Student: The target is SCIN-D from Staphylococcus aureus.

Target sequence: GSTGSSKSETTSHTYQHQALVDQLHELIANTDLNKLSYLNLDAFQKRDILAAHYIAKSAIRTKNLDQMTKAKQRLESIYNSISNPLHSQNN

Starting binder: PSLSAADLRRIEPLLPKAVDILARNAAGADAAEEDEEEAELFNFSDEFRDVIGEILLILEKSLNLSPDEIIDELERMLREARRRRRRQ

Structure prediction before any mutation:
Amino acid sequence: GSTGSSKSETTSHTYQHQALVDQLHELIANTDLNKLSYLNLDAFQKRDILAAHYIAKSAIRTKNLDQMTKAKQRLESIYNSISNPLHSQNN
Amino acid sequence: PSLSAADLRRIEPLLPKAVDILARNAAGADAAEEDEEEAELFNFSDEFRDVIGEILLILEKSLNLSPDEIIDELERMLREARRRRRRQ
Repeated sequence: GSTGSSKSETTSHTYQHQALVDQLHELIANTDLNKLSYLNLDAFQKRDILAAHYIAKSAIRTKNLDQMTKAKQRLESIYNSISNPLHSQNN
Repeated sequence: PSLSAADLRRIEPLLPKAVDILARNAAGADAAEEDEEEAELFNFSDEFRDVIGEILLILEKSLNLSPDEIIDELERMLREARRRRRRQ
């Protein structure tokens, strides 16, 4: 119990927001085009990543949990696709 | 670094489309608050990637900025595009 603004004004809402925000920031960092430059991504992949970053940042700014969840799923899908450049499927 | 005239010419026609795409996503969110089409809050369509992603890609290549800064720049351009539309 480090701090606690003491009030848990909205326990569920606050915890879900922070967890999603943290996850989205991590996913954005993992898909940063500068960090991924060694992969020689093509223009389609770069556009996909940048558009997803835009949506994720917008969702964080508007504090919309549903949009954050969908942006997370999209970024996870993109990241998996980058890890397997031949196919998005890992069969 | 700043955008070249060629880059601006590529971005300029995309900005009205980006405004429309984002307005549609926002309107869908209102209509599908929690009753109906929540799944359509924002659209990861090919058009969204082709328009929003292309503008961001041009900015990323031209300005050599962080993802946050590129998004800020796009938002500035969108505000200008909305102002231009209103002035017409």

Tutor: All structures and binding effects here are computed predictions, not measurements.

Student: Would you rate A39D/L56W as positive, negative, or null for affinity?

Tutor: Strongly negative, by prediction. The binder's loop residue Ala39 grazes target Lys70, and its Leu56 in helix 2 rests on target Leu50. With both edits, no reliable binding arrangement emerges. Tryptophan may be too bulky here, but its effect cannot be separated from the new aspartate's.

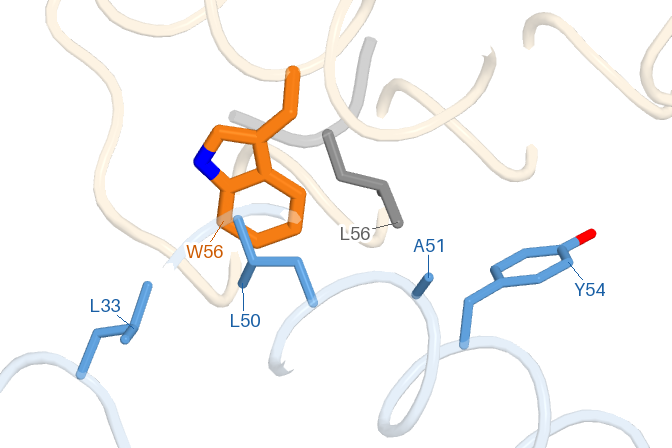
L56W beside target Leu33, Leu50, Ala51 and Tyr54, with the old side chain gray, the new one orange and target residues blue. Throughout, dashed lines are the polar contacts of just the one model drawn; some don't hold up in repeat predictions, and the text doesn't count them.

Student: Following L57M, how does the binder compare with the best design so far?

Tutor: It is predicted to bind worse than the starting design. In binder helix 2, leucine and methionine both lie against target Ala43, Lys46, Arg47 and Leu50, so the contacts don't explain the loss. The more flexible methionine may cost more to hold in place.

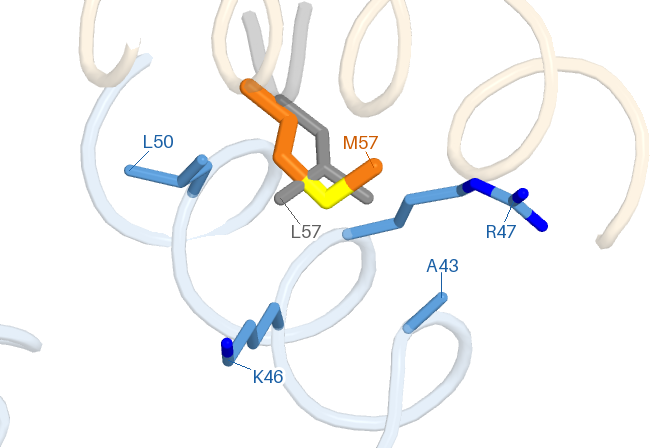
L57M with target Ala43, Lys46, Arg47 and Leu50.

Student: How does E54R change affinity for the target?

Tutor: It is expected to lower it. Glu54, in binder helix 2, forms a salt bridge with target Arg47, and arginine puts a positive charge there instead. Binder Asp50 picks up a bridge to Arg47, but apparently cannot offset the repulsion.

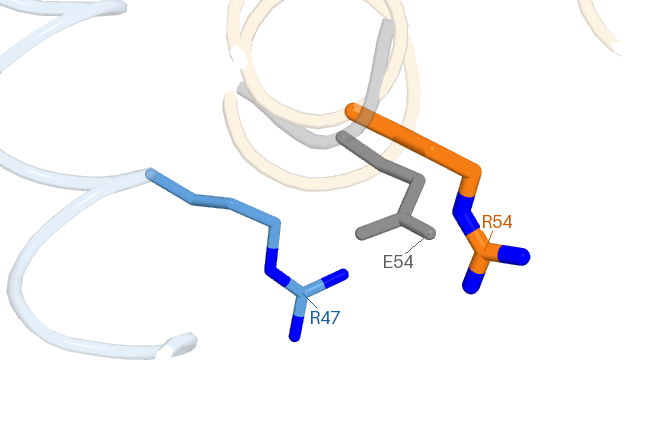
E54R next to target Arg47.

Student: Does the P16V/I71F variant bind more tightly than the best design so far?

Tutor: Yes, its modelled binding is tighter, and both edits carry forward. Binder position 16, in helix 1, makes no lasting target contact either way. In helix 3, Phe71 keeps isoleucine's contacts with target Tyr54 and Lys57 and adds His53, plausibly because a broad ring suits these aromatic neighbours.

The binder also shifts. Its loop gains hydrogen bonds from Glu40 to target Gln67 and from the Leu41 backbone to target Tyr54, and its Phe42 meets target Ser58. Binder Leu22, Phe44 and Phe48 lose contact with target Tyr54, Arg74 and Ala51, respectively. Neither edit can take sole credit.

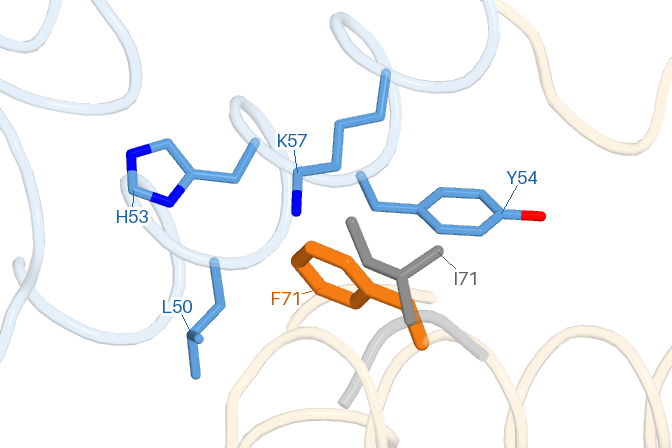
I71F among target Leu50, His53, Tyr54 and Lys57.

Student: Does E54K improve complementarity at the interface?

Tutor: No, predicted binding worsens. Binder Glu54 now only brushes target Arg47, whereas lysine lies against it, positive beside positive. The binder loop's hydrogen bonds to target Gln67 and Tyr54 also disappear. As with E54R, charge repulsion is a likely cause.

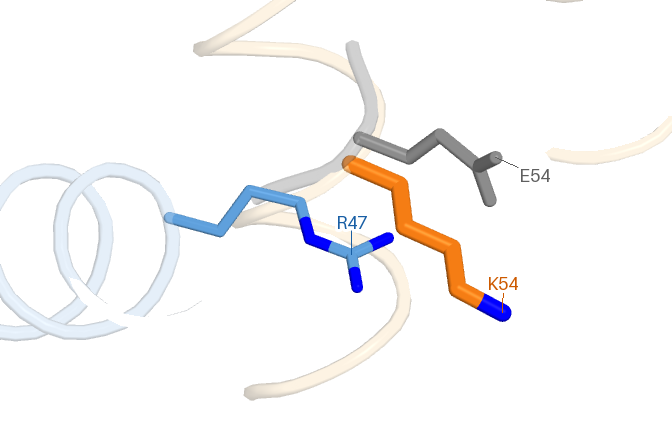
E54K beside target Arg47.

Student: Does P67K/L78R weaken binding?

Tutor: Yes, it is predicted to. Both edits sit in binder helix 3. Pro67 has no stable target contact, while Lys67 forms a salt bridge with target Asp32 and a hydrogen bond to target His53. Arg78 hydrogen-bonds to target Tyr54, which leucine only skims.

Further polar contacts appear, but the binder loop loses its hydrogen bonds to target Gln67 and Tyr54, and its Phe42 leaves target Ala59. Those losses may outweigh the gains.

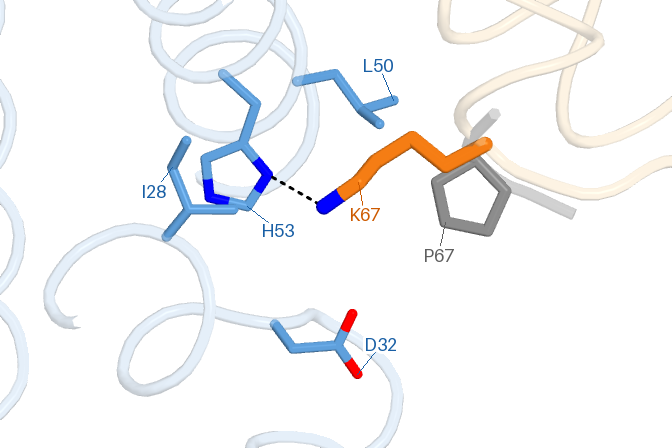
P67K with target Ile28, Asp32, Leu50 and His53.

Student: Is G53N positive, negative, or null for affinity?

Tutor: Negative, according to the prediction. Gly53 in binder helix 2 lightly touches target Arg47 and Ala51. Asparagine makes no lasting contact, and the binder sits differently. Perhaps the original arrangement leaves little room for a side chain here.

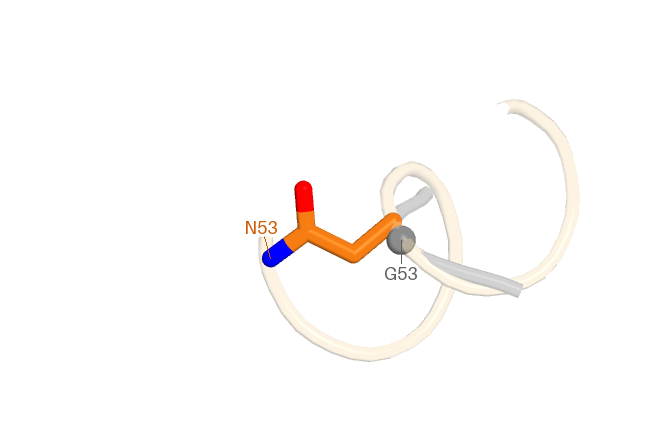
G53N with the old binder overlaid on the new pose and no target residue near enough to draw.

Student: After D46E, how does binding compare with the best design so far?

Tutor: It is predicted to be better, so D46E joins P16V/I71F. Neither aspartate nor glutamate at this position in binder helix 2 touches the target consistently, so contacts leave the gain unexplained. Glutamate generally favors helices more, which might steady the binder.

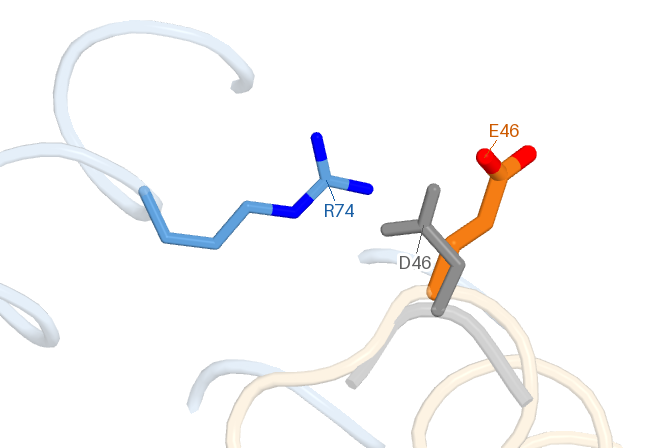
D46E shown with target Arg74.

Student: What does E60D do to affinity?

Tutor: Computed affinity stays about the same, and the edit is not kept. Both acids, in binder helix 2, only graze target Leu50, so side-chain length probably matters little.

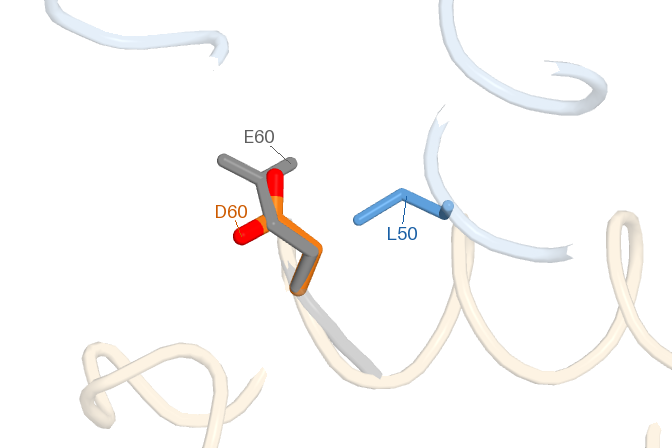
E60D near target Leu50.

Student: Does the R49F/L56Y variant bind more tightly?

Tutor: No, predicted binding is far weaker. In binder helix 2, Arg49 lies against target Ile55 and Arg74, despite the like charge, and Leu56 against target Leu50 and Tyr54. The variant cannot be placed reliably on the target. This echoes A39D/L56W and suggests that large rings fit poorly at binder position 56, though neither variant isolates that change.

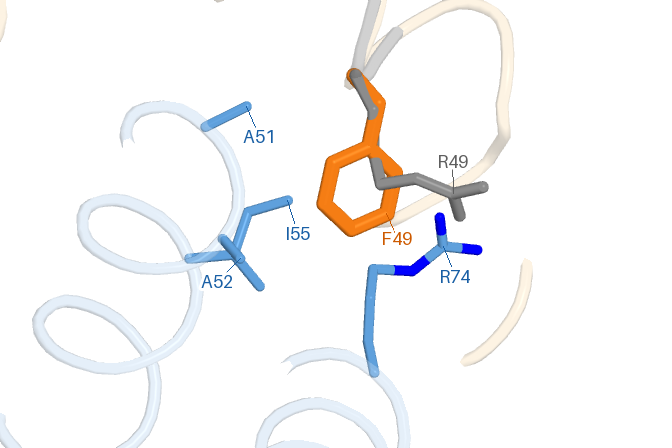
R49F with target Ala51, Ala52, Ile55 and Arg74.

Student: Does F44P/L74I make the interface more complementary?

Tutor: No, modelled binding worsens greatly. The binder's loop residue Phe44 spreads across target Ile55, Gln67, Lys70 and Ala71, whereas proline scarcely reaches Gln67. In binder helix 3, position 74 touches target Tyr54 with either side chain. Binder Glu40 also loses its hydrogen bond to target Gln67, and binder Phe42 leaves target Thr62, suggesting a loosened loop.

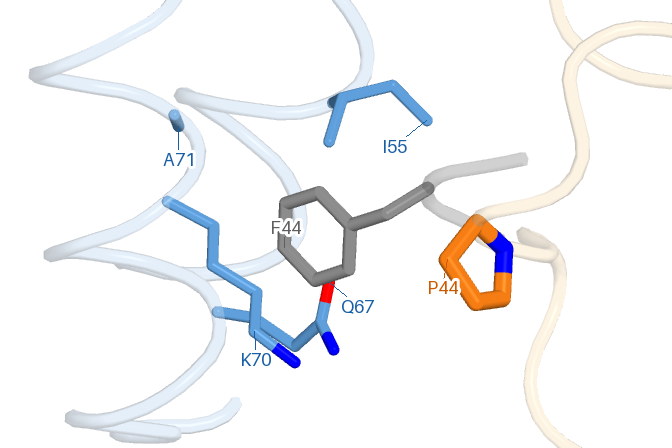
F44P with target Ile55, Gln67, Lys70 and Ala71.

Student: Does F44P alone weaken binding?

Tutor: Yes, in the prediction it does. The binder again trades the ring's broad contact for a faint touch on target Gln67. Its Glu40 hydrogen bond goes too, as does its Asp50 salt bridge to target Arg47. Proline probably cannot cover that surface and may reshape the loop. The larger drop with F44P/L74I suggests that L74I adds harm in that pairing.

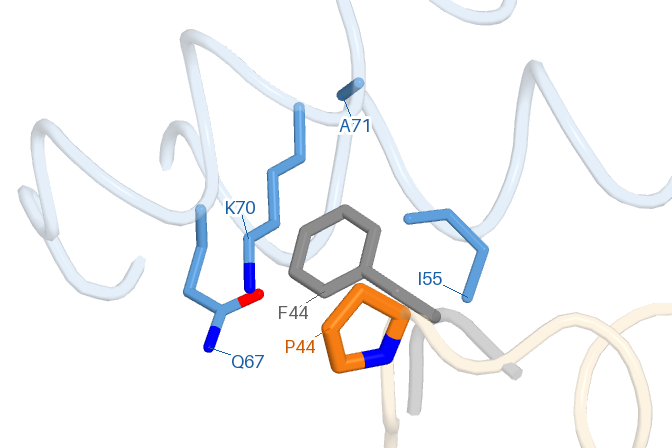
F44P alone, beside target Ile55, Gln67, Lys70 and Ala71.

Student: How would you rate F44P/R49H for affinity?

Tutor: Negative, as computed against the best design so far. Binder His49 keeps arginine's contacts with target Ile55 and Arg74, adds target Asp48 and Ala51, and replaces the like-charge pairing with a hydrogen bond to Arg74. Binder Pro44, however, rests only on target Lys70. Histidine's new contacts apparently do not make up for losing Phe44.

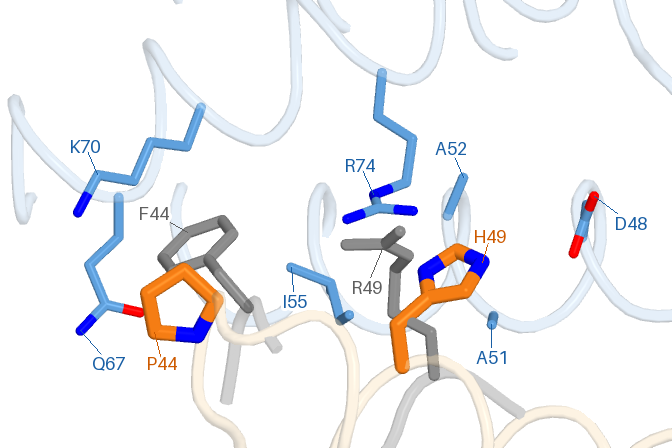
F44P/R49H with target Asp48, Ala51, Ile55, Gln67, Lys70 and Arg74.

Student: Following R49S/G53E, how does the binder compare with the best design so far?

Tutor: It is expected to bind far worse. Binder Ser49 loses arginine's hold on target Ile55 and Arg74. The binder adopts another orientation, with Glu53 just reaching target Lys57, whereas glycine lies by target Arg47 and Ala51. As with G53N, crowding at position 53 is plausible, although serine may contribute.

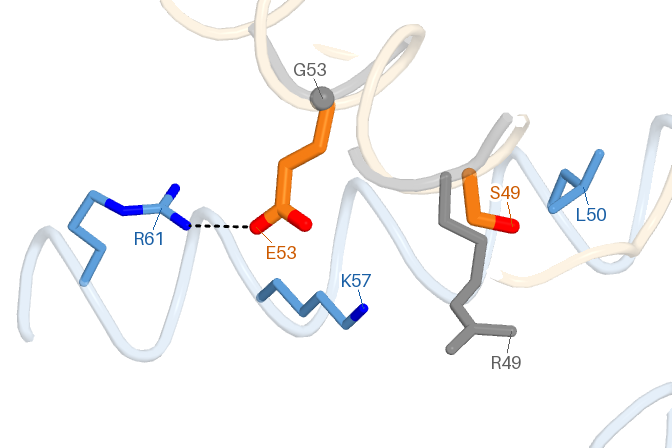
R49S/G53E with the old binder overlaid on the new pose, showing target Leu50, Lys57 and Arg61.

Student: How does E40I/F71L change affinity?

Tutor: It lowers predicted affinity sharply. In the binder loop, isoleucine cannot make Glu40's hydrogen bond to target Gln67 and finds no steady partner. Binder Leu41 loses its backbone bond to target Tyr54, and binder Phe42 leaves target Ile55 and Thr62. Binder Leu71 still meets target His53, Tyr54 and Lys57, but without an aromatic face. Either edit could be responsible.

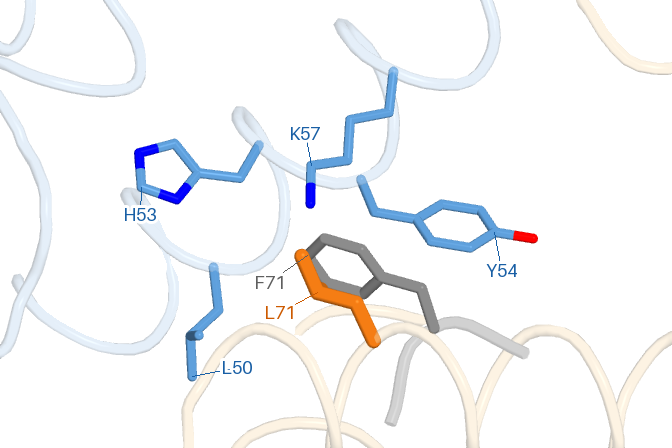
F71L among target Leu50, His53, Tyr54 and Lys57.

Student: Does the F71M/E75Q variant bind more tightly than the best design so far?

Tutor: No, computed binding is much weaker. In binder helix 3, Met71 keeps target His53 and Tyr54 but exchanges Lys57 for Leu50. Binder Glu75 leans on target Tyr54 and forms a salt bridge with target Arg61, while neutral glutamine offers only a hydrogen bond to Arg61. Losing the ring and losing the charge may both matter.

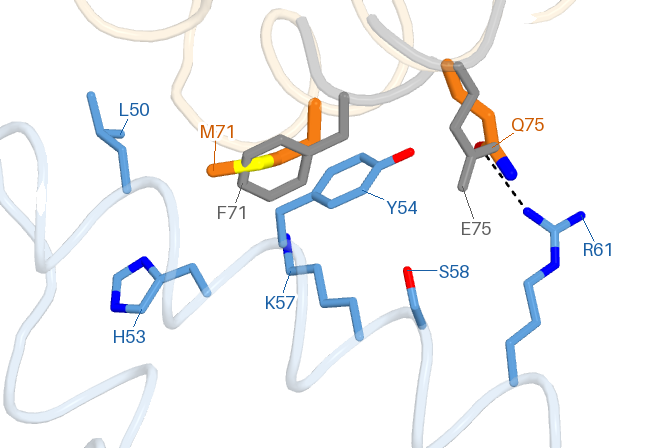
F71M/E75Q with target Leu50, His53, Tyr54, Lys57, Ser58 and Arg61.

Student: Does E54P/L57A improve the fit with the target?

Tutor: No, predicted binding is far worse. Binder Leu57 covers target Ala43 and Leu50, while the smaller alanine meets target Arg47 instead. Binder Pro54 also presses on Arg47, which glutamate only brushes, and several loop contacts vanish. Proline may distort helix 2 while alanine removes hydrophobic surface, but their effects aren't separated.

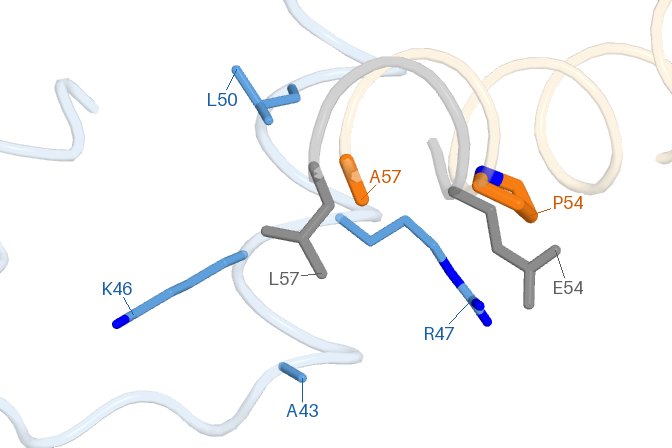
E54P/L57A with target Ala43, Lys46, Arg47 and Leu50.

Student: Which design is best overall?

Tutor: The one carrying P16V/D46E/I71F. It is predicted to bind far better than the start, with a confidently modelled interface.

Final sequence: PSLSAADLRRIEPLLVKAVDILARNAAGADAAEEDEEEAELFNFSEEFRDVIGEILLILEKSLNLSPDEIFDELERMLREARRRRRRQ

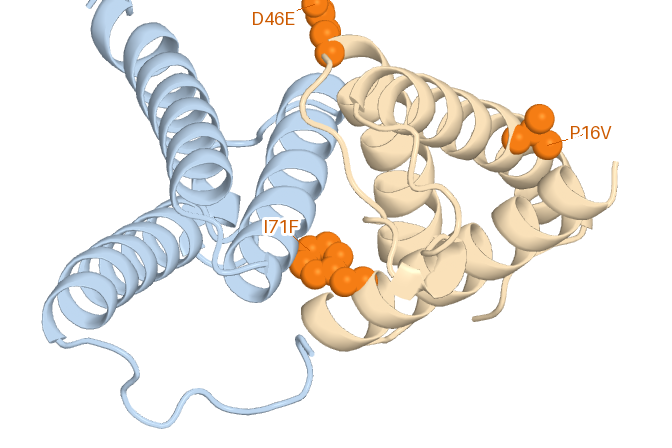
The final complex, with the target pale blue, the binder pale orange and side chains that differ from the start as orange spheres.

Student: What does this target want from a binder?

Tutor: The predictions favor hydrophobic cover around target Tyr54, supplied by binder Ile52, Leu56, Phe71 and Leu74, with binder Leu57 over target Ala43 and Leu50. They also favor a loop whose aromatic Phe42 and Phe44 lie against target Ile55 and its neighbours, while its Glu40 and Leu41 backbone hydrogen-bond to target Gln67 and Tyr54. Binder acids at 50, 68 and 75 pair with target Arg47, Lys57 and Arg61, respectively. Glutamate is preferred to aspartate at binder position 46, despite lacking a steady contact.

In the binder, the predictions argue against positive charge at 54, methionine at 57, proline at 44 and replacing Gly53. Large rings at 56, proline at 54, and losing the ring at 71 or the charge at 75 also look unfavorable, though that evidence comes only from paired edits. Extra polar contacts appear to be a poor trade when they cost the loop its hold.